# Nanobody replacements against a ClbS/DfsB family protein

The target is a ClbS/DfsB family four-helix bundle protein from Bacilli.

Target sequence: MMRPQTRQDLLYAVRTEYDRFEALLAELPYEGKRTVLSTEGHGTNMRDVLARLAAWQKCYLDWTKANFADEQQGFFPKPFNWQTVPRFNRAVWEANQKTSFAAAKRAFETQHVMIVQQVEDMIKEQLFVPEFYPWTGKRPLADYTFQATVARYQWANRQLAKYEKATKQLQESR

Starting nanobody, numbered sequentially rather than by an antibody scheme: QVQLVESGGGLVQVGGSLRLSCVVSGSIDDFYSMGWYRQAPGKRREMVADIPMFGPIKYAGSVKGRFTISRDNAKKTSYLQMNNVKPEDTGVYYCRLIDFEEYWGQGTQVTVSS

Structure prediction before any mutation:
Amino acid sequence: MMRPQTRQDLLYAVRTEYDRFEALLAELPYEGKRTVLSTEGHGTNMRDVLARLAAWQKCYLDWTKANFADEQQGFFPKPFNWQTVPRFNRAVWEANQKTSFAAAKRAFETQHVMIVQQVEDMIKEQLFVPEFYPWTGKRPLADYTFQATVARYQWANRQLAKYEKATKQLQESR
Amino acid sequence: QVQLVESGGGLVQVGGSLRLSCVVSGSIDDFYSMGWYRQAPGKRREMVADIPMFGPIKYAGSVKGRFTISRDNAKKTSYLQMNNVKPEDTGVYYCRLIDFEEYWGQGTQVTVSS
């Protein structure tokens, strides 16, 4: 996918991928929502997919909130960074084994709305001018927004397809 | 599916140079972290050099000034230029890509001989 170059295109991409995920999730039967697939060396279900989405949204929201308030915070909570993304994702999985599907879904949906509102309240220079904020480095803020939303929702849509396939195979083996 | 294929490993003399390549295939844009790791026998796999998705290029202290990581997004290829190699640089070198999920290549052997 081409990276958005305007606020309007960014919002369109964010909303489009979110709506696609929500529509596909709503069509997933109950058995599919409970299905556990072996991924990354552990069992993963749809709650775990939602929890990971919510965790990445939270990183983005906490990071922007802190840095807008001049509190100097990294994108990931310590000790994680861009080289240890798999360890961060594993930690999210470990932390959410008692989180319900409904709670993970609510966190994901609430934080999506918060990110959309944040983007709507920004001007193009804040989003797309590289180094407008020193804490984004050489990439514009919108690249981080894209990574926390569009790219993650696209990943989630690919995961959902795996759960749909597993559900069909289970139903056919009956 | 994303696949990584390393090449360019082999035998190199102490003080010599070697260039490793890692070709990325599959459906992926150029918005990812790309790095090189190595593992000597009996040791843990360690970071050698990394071009993170965000932030500055990073090098292990033991290779700073001797190795250079680069990437060519048009060719979907990462390079590790190894100069002034030392015996401790011997090991299997792995290409690593992170785009939310982690991908590894099969590894390529580098052997530094006197």
């Amino acid at each position: 996918m081409m990276r958005p170059q305007t606020r309007q295109d960014l919002l369109y991409a964010v909303r489009t991928e979110y709506d696609r995920f929500e529509a596909l999730l709503a069509e997933l039967p109950y058995e599919g929502k409970r299905t556990v697939l072996s991924t990354e060396g552990h069992g993963t279900n749809m709650r775990d997919v939602l929890a990971r989405l919510a965790a990445w949204q939270k990183c983005y929201l906490d990071w922007t909130k802190a840095n807008f308030a001049d509190e100097q915070q990294g994108f990931f909570p310590k000790p994680f960074n861009w080289q240890t993304v798999p360890r961060f994702n594993r930690a999210v999985w470990e932390a959410n084994q008692k989180t319900s599907f409904a709670a993970a879904k609510r966190a994901f949906e609430t934080q999506h709305v918060m990110i959309v509102q944040q983007v709507e309240d920004m001007i193009k220079e804040q989003l797309f001018v590289p180094e407008f904020y020193p804490w984004t480095g050489k990439r514009p803020l919108a690249d981080y927004t894209f990574q926390a939303t569009v790219a993650r929702y696209q990943w989630a849509n690919r995961q959902l397809a795996k759960y749909e396939k597993a559900t069909k195979q289970l139903q056919e083996s009956r | 599916q994303v696949q990584l294929v390393e090449s360019g490993g082999g035998l190199v003399q102490v003080g010599g140079s070697l260039r490793l390549s890692c070709v990325v295939s599959g459906s992926i844009d150029d918005f990812y972290s790309m790095g090189w790791y190595r593992q000597a026998p009996g040791k843990r796999r360690e970071m050698v050099a990394d071009i993170p998705m965000f932030g500055p290029i990073k090098y292990a202290g033991s290779v700073k000034g001797r190795f250079t990581i680069s990437r060519d997004n048009a060719k979907k290829t990462s390079y590790l230029q190894m100069n002034n190699v030392k015996p401790e640089d011997t090991g299997v070198y792995y290409c690593r890509l992170i785009d939310f999920e982690e991908y590894w290549g099969q590894g390529t052997q580098v052997t530094v001989s006197s």

All structures and binding effects here are computed, not measured.

## F31→V

The binder's F31, in CDR1, rests against target R3, R139, D143, F146 and Q147. F31→V, when placed in the starting design, favorably shifts predicted binding, and the candidate becomes the running best.

V31 has no lasting contact, and the nanobody settles differently. Binder D29 gains a salt bridge to target R158, D30 a hydrogen bond to Q147, and Y32 contact with W56, while some packing by binder M53, I98 and F100 disappears. Removing the ring probably lets the rest of CDR1 seat better.

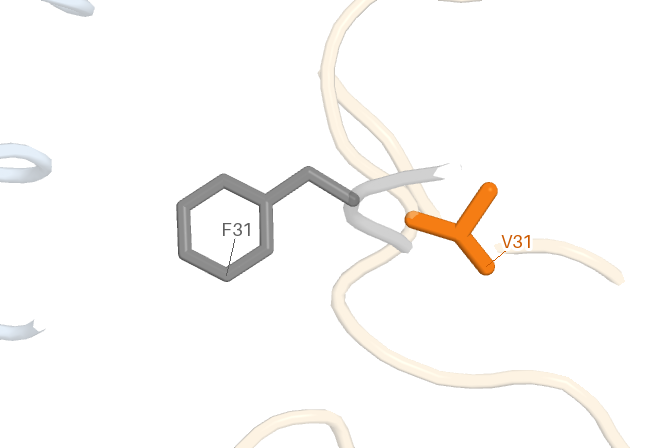
F31→V with the old binder overlaid on the new pose, the old side chain gray and the new orange; target residues, blue in close-ups, are too distant to appear. These views use one predicted model apiece and draw its polar contacts as dashes; a bond that most other predictions lack is treated as absent in the text.

## G55→E/F100→D

Binder G55, in CDR2, has no regular partner, and F100, in CDR3, lies against target R152 and W155. Given G55→E/F100→D, the model would expect improved binding, so both replacements carry forward.

E55 only grazes target W82 and K138, while D100 forms a salt bridge with R152. Pairing a carboxylate with that arginine is a plausible source of the gain, though this candidate cannot separate the two replacements.

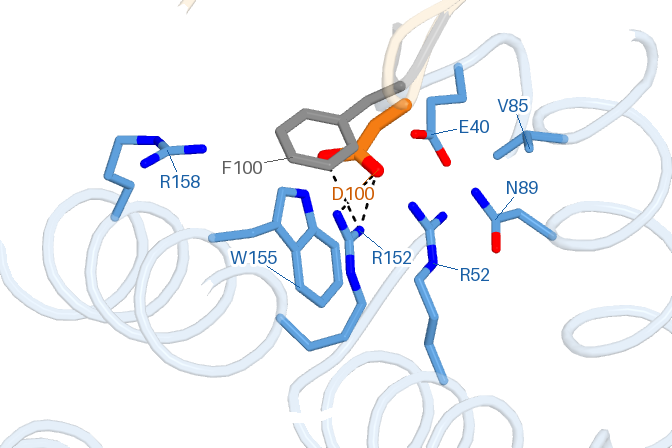
F100→D among target residues including R52, N89, R152 and W155.

## P52→I

The binder's CDR2 residue P52 just brushes target K138. Binding is evaluated for P52→I, which helps in the prediction and joins the running best.

I52 sits against Q83 in a target loop. A branched aliphatic side chain can cover the glutamine's methylene groups, which likely adds packing that proline does not supply.

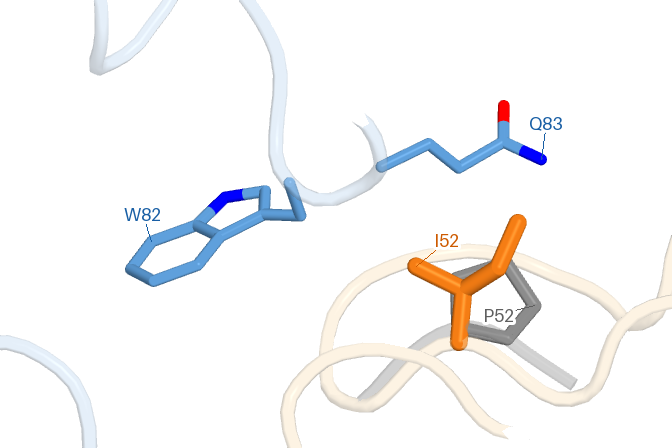
P52→I beside target W82 and Q83.

## F54→W/I98→D

Binder F54, in CDR2, nestles among target W82, R139, D143, Y144 and Q147, and I98, in CDR3, touches P86. The predicted affinity conferred by F54→W/I98→D trails far behind that of the running best, which stands.

W54 and D98 keep the old partners. Elsewhere, binder I52 and M53 reach target W82 and D100 pairs with R52, but D30 and Y32 lose packing with target Q147, and S33 with Q83. The larger ring may displace CDR1, or aspartate may be poorly suited to a nonpolar proline surface.

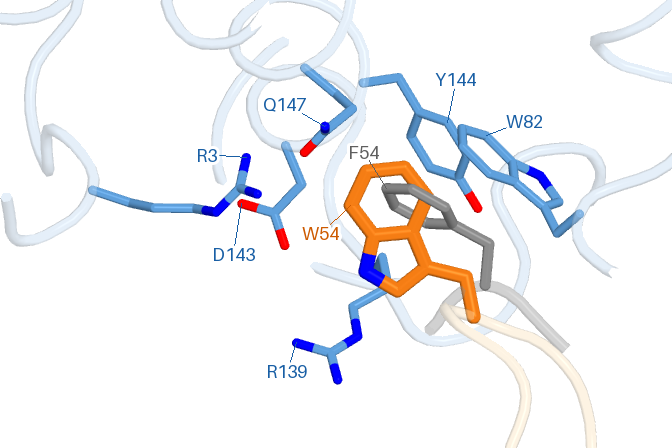
F54→W amid target W82, R139, D143, Y144 and Q147.

## D30→E

In CDR1, binder D30 makes a salt bridge with target R3 and both hydrogen-bonds to and leans on Q147. D30→E, when placed in the running best, leaves predicted binding about where it was and is not adopted.

E30 preserves these interactions and also reaches target A151. The same charge on a longer arm appears to do the same job.

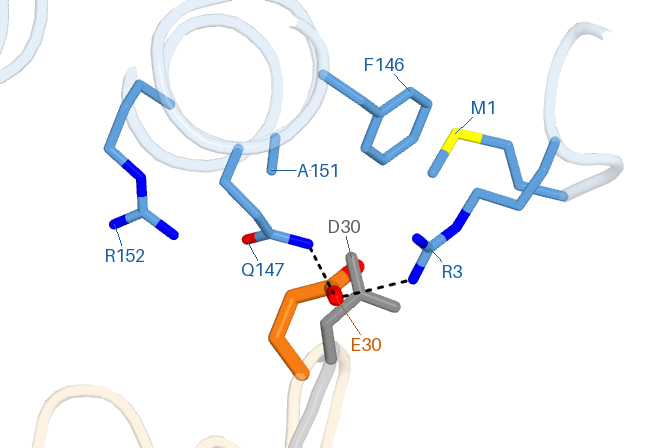
D30→E near target R3, Q147 and A151.

## I52→Y

Binder I52 lies against target Q83. Given I52→Y, the model would expect greatly diminished binding, so isoleucine stays.

Y52 still touches Q83, but binder D29 loses its salt bridge to target R158, and D30 and S33 lose packing with Q147 and Q83, respectively. The bulky ring may prop CDR1 away from the surface, suggesting that this spot suits a medium-sized side chain.

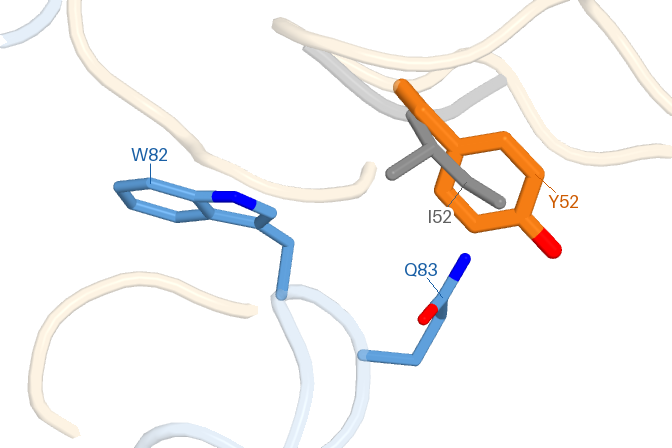
I52→Y next to target W82 and Q83.

## D30→Y/F54→W

Binder D30 engages target R3 and Q147, while F54 occupies the site between W82, R139, D143, Y144 and Q147. Binding is evaluated for D30→Y/F54→W, which hurts badly in the prediction, and neither replacement is kept.

Y30 gives up the salt bridge, lying along target F146, Q147 and A151 and hydrogen-bonding to Q154. W54 keeps its neighbors, but binder M53 loses its backbone hydrogen bond to target R139 and its contact with Q147. Both candidates containing W54 fall sharply, which suggests crowding by the indole, although neither tests it alone.

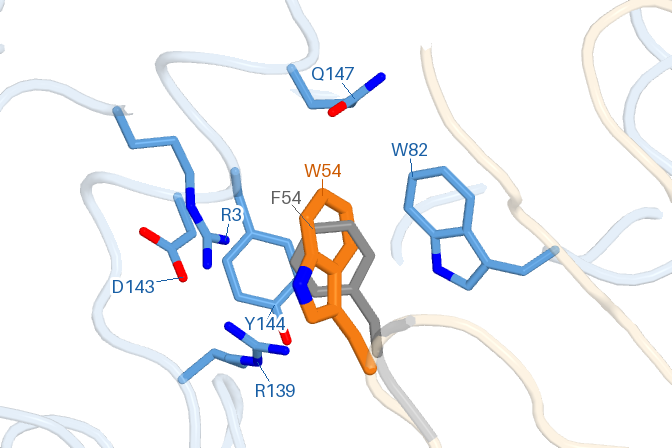
F54→W with target R3, W82, R139, D143, Y144 and Q147.

## Y32→M

Binder Y32, in CDR1, fits against target W56, W82, V85 and Q147 and hydrogen-bonds to Q147 and R152. The predicted affinity conferred by Y32→M trails that of the running best, so tyrosine remains.

M32 retains the nonpolar partners W56, W82 and V85 but loses Q147 and R152. Binder I52 and E55 gain contact with target W82, and S33 leaves Q83. Methionine seems to cover the hydrophobic part of this site while leaving its polar edge unserved.

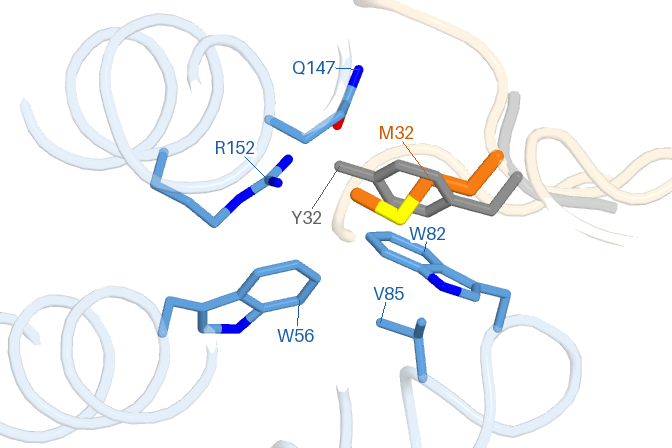
Y32→M facing target W56, W82, V85, Q147 and R152.

## Y32→H/D100→G

Binder Y32 hydrogen-bonds to target Q147 and R152 beside the nonpolar patch, and D100 pairs with R152 and touches W155. Y32→H/D100→G, when placed in the running best, unfavorably shifts predicted binding and is set aside.

H32 keeps target W56, W82 and V85 and the hydrogen bond to Q147, while G100 offers only a backbone hydrogen bond to N89. Neither now engages R152, a likely cost that cannot be assigned to one replacement.

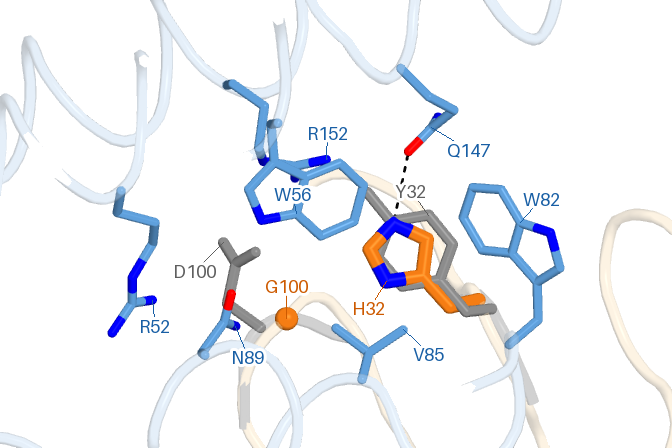
Y32→H/D100→G with target W56, W82, V85, N89, Q147 and R152.

## Y32→E

Binder Y32 spans the target's W56, W82 and V85 on one side and Q147 and R152 on the other. Given Y32→E, the model would expect diminished binding, and the running best is unchanged.

E32 hydrogen-bonds to Q147, forms a salt bridge with R152 and still touches W82 and V85, but it loses W56. Binder D29 also lets go of target R158, and D30 of Q147. Satisfying the polar partners apparently does not make up for putting a charge in place of the ring.

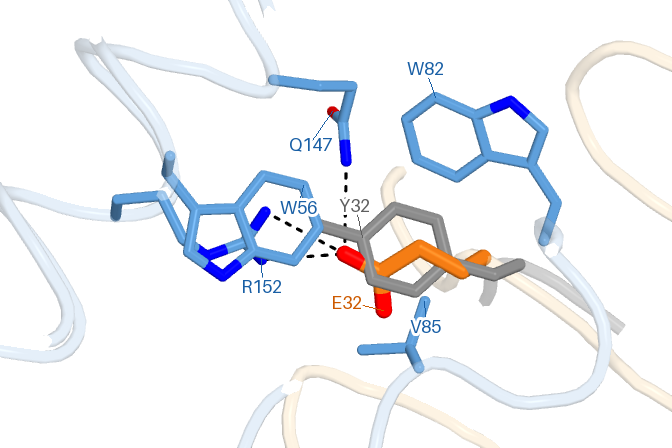
Y32→E near target W56, W82, V85, Q147 and R152.

## Y32→L/E55→S

Binder Y32 contacts target W56, W82, V85, Q147 and R152, whereas E55 only skims N81 and W82. Binding is evaluated for Y32→L/E55→S, which neither clearly helps nor hurts in the prediction and is not carried forward.

L32 rests on target W82, V85 and Q147 without hydrogen bonds, and S55 stays peripheral. Binder I52 gains packing with target W82 and K58 with Q83, while D30 now bonds to Q147 through its backbone. These adjustments, or serine itself, may offset the loss of tyrosine, but the contacts do not settle it.

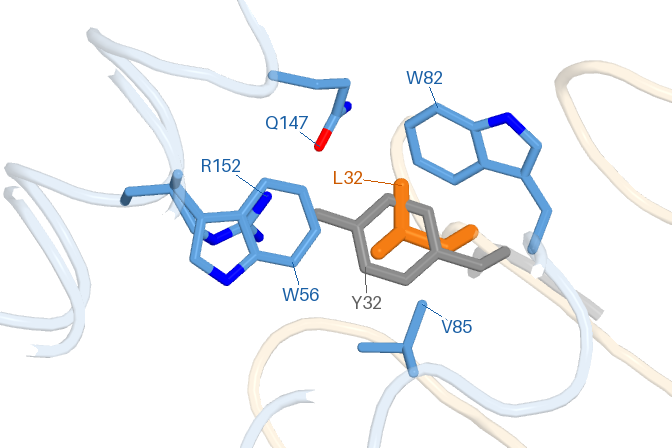
Y32→L beside target W56, W82, V85, Q147 and R152.

## M53→Y/E101→G

Binder M53, in CDR2, touches target Q147 and makes a backbone hydrogen bond to R139. E101, in CDR3, sits against the like-charged target E40. The predicted affinity conferred by M53→Y/E101→G exceeds that of the running best, and this candidate takes its place.

Y53 keeps the backbone bond, lies against target R139 and D143, and hydrogen-bonds to D143. G101 merely grazes target P86. Binder I98 gains target Q83, although D29 loses R158 and D30 loses Q147. The new tyrosine contacts and relief of charge repulsion are both plausible contributors.

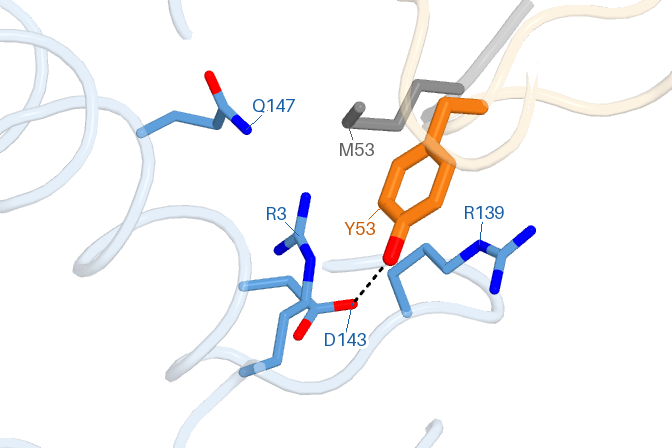
M53→Y near target R3, R139, D143 and Q147.

## K58→P

Binder K58, in CDR2, hydrogen-bonds to target Q83. K58→P, when placed in the running best, leaves predicted binding essentially where it was, and lysine is retained.

P58 has no persistent contact, binder D30 loses its salt bridge to target R3, and S33 slips off Q83. The lysine's bond seems dispensable, perhaps because other binder residues also hold Q83.

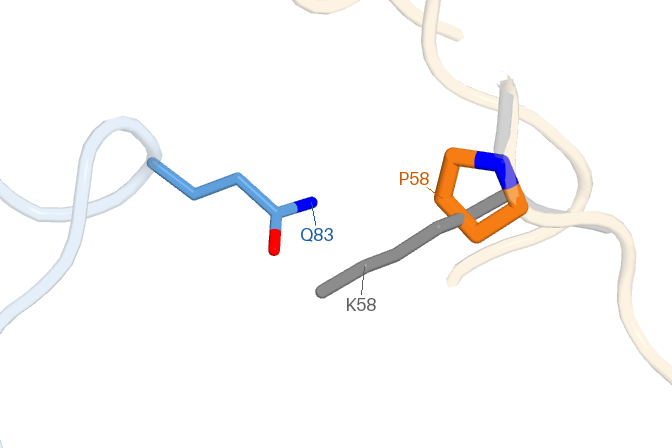
K58→P by target Q83.

## F54→K/D100→I

Binder F54 fills the site lined by target W82, R139, D143, Y144 and Q147, and D100 pairs with R152. Given F54→K/D100→I, the model would expect sharply diminished binding, so both are discarded.

The nanobody adopts a different pose. K54 finds no stable partner, and I100 moves onto target W82, R139, D143 and Y144, where F54 had been. This suggests that the site prefers a hydrophobic occupant, and that removing the ring and the salt bridge together unseats the original arrangement.

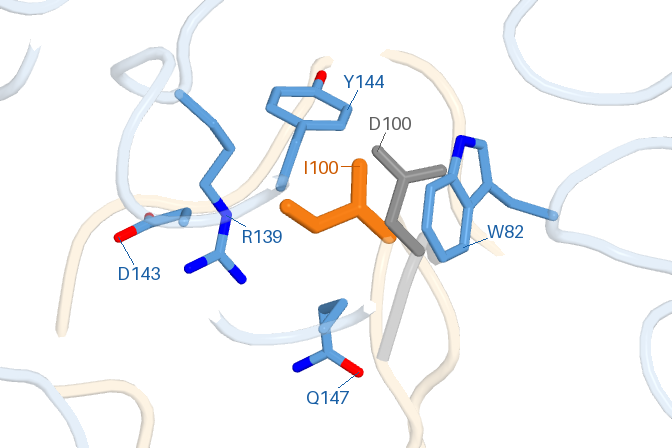
D100→I, with the old binder overlaid on the new pose, near target W82, R139, D143, Y144 and Q147.

## Y32→L/Y53→F

Binder Y32 hydrogen-bonds to target Q147 and R152 while touching W56, W82 and V85, and Y53 lies on R139 and hydrogen-bonds to D143. Binding is evaluated for Y32→L/Y53→F, which hurts in the prediction, and both tyrosines stay.

L32 preserves the packing, and F53 touches target R3, R139 and D143 and keeps the backbone bond to R139. The side-chain hydrogen bonds vanish with the hydroxyls. Since L32 is tolerated in an earlier pairing, suspicion falls on the lost bond to D143, though the backgrounds differ.

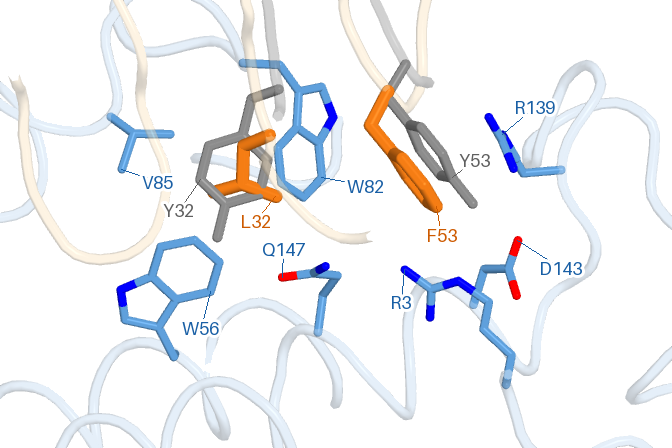
Y32→L/Y53→F with target W56, W82, R139, D143 and Q147.

## D30→W

Binder D30 now contacts only target R3, through a salt bridge. The predicted affinity conferred by D30→W roughly equals that of the running best, which keeps its aspartate.

W30 spreads over target R3, D143, F146 and Q147. Broad packing appears to compensate for the lost charge pair, marking this position as tolerant.

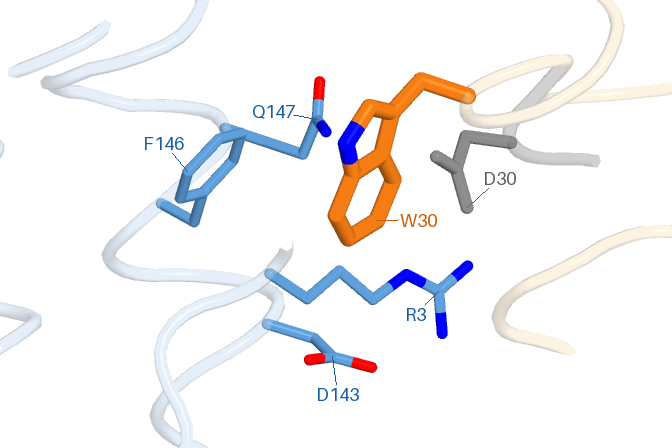
W30 from D30→W against target R3, D143, F146 and Q147.

## S33→R/Y53→S

Binder S33, in CDR1, touches target Q83, and Y53 engages R139 and D143. S33→R/Y53→S, when placed in the running best, shifts predicted binding very unfavorably and is dropped.

R33 hydrogen-bonds to the backbone of target Q83, while S53 only brushes W82. The pose moves, and binder Y32 loses its hydrogen bond to target Q147, as do D50 and K58 theirs to Q83. Arginine may crowd Q83, and serine is probably too short to replace the tyrosine; their shares are unresolved.

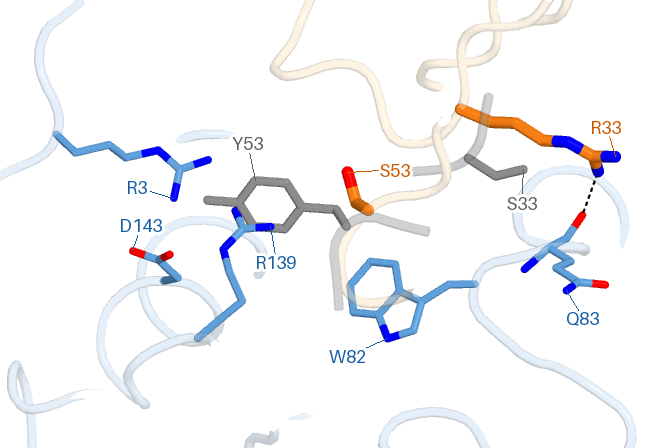
S33→R/Y53→S near target W82, Q83, R139 and D143.

## D100→F

Binder D100 forms a salt bridge with target R152. Given D100→F, which restores the starting residue, the model would expect much diminished binding, so aspartate remains.

The candidate yields no reliable pose from which to read contacts. Phenylalanine is accommodated in the starting design, so the current arrangement seems to have come to depend on the charge pair. This supports a role for F100→D in the earlier gain.

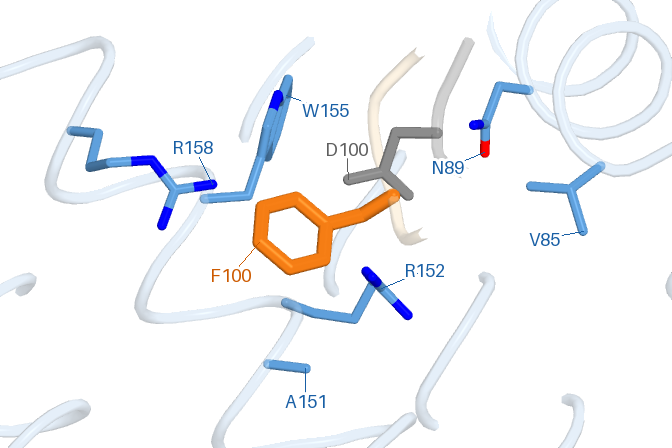
D100→F near target N89, R152, W155 and R158.

## The final design

The overall best carries F31→V, P52→I, M53→Y, G55→E, F100→D and E101→G. Its predicted binding is far better than that of the starting nanobody, and its interface is modelled with confidence.

Final sequence: QVQLVESGGGLVQVGGSLRLSCVVSGSIDDVYSMGWYRQAPGKRREMVADIIYFEPIKYAGSVKGRFTISRDNAKKTSYLQMNNVKPEDTGVYYCRLIDDGEYWGQGTQVTVSS

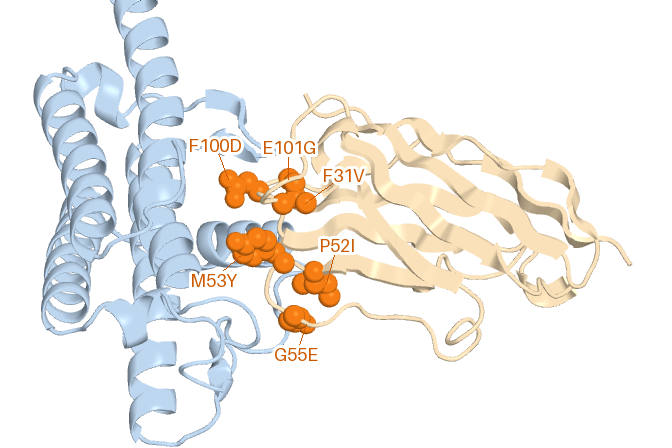
The final complex, with the target pale blue, the binder pale orange and the side chains that differ from the start as orange spheres.

## What this target wants from a binder

The predictions favor an aromatic core with specific polar partners. At binder position 54, they favor phenylalanine among target W82, R139, D143, Y144 and Q147. At 32, tyrosine covers target W56, W82 and V85 while hydrogen-bonding to Q147 and R152, and no tested alternative improves on it. At 53, tyrosine lies along target R139 and bonds to D143. At 100, aspartate pairs with target R152.

Target Q83 is held by binder S33, D50, I52, K58, R96 and I98, with a medium aliphatic side chain favored at 52. Valine is preferred to phenylalanine at binder position 31, while 30 and 58 tolerate change.

The predictions argue against tyrosine at binder position 52, methionine or glutamate at 32, and phenylalanine at 100 in this pose. With less certainty, because they come from paired replacements, they also discourage tryptophan or lysine at 54, arginine at 33, serine at 53, and an acid at 98 or at 101, beside target E40.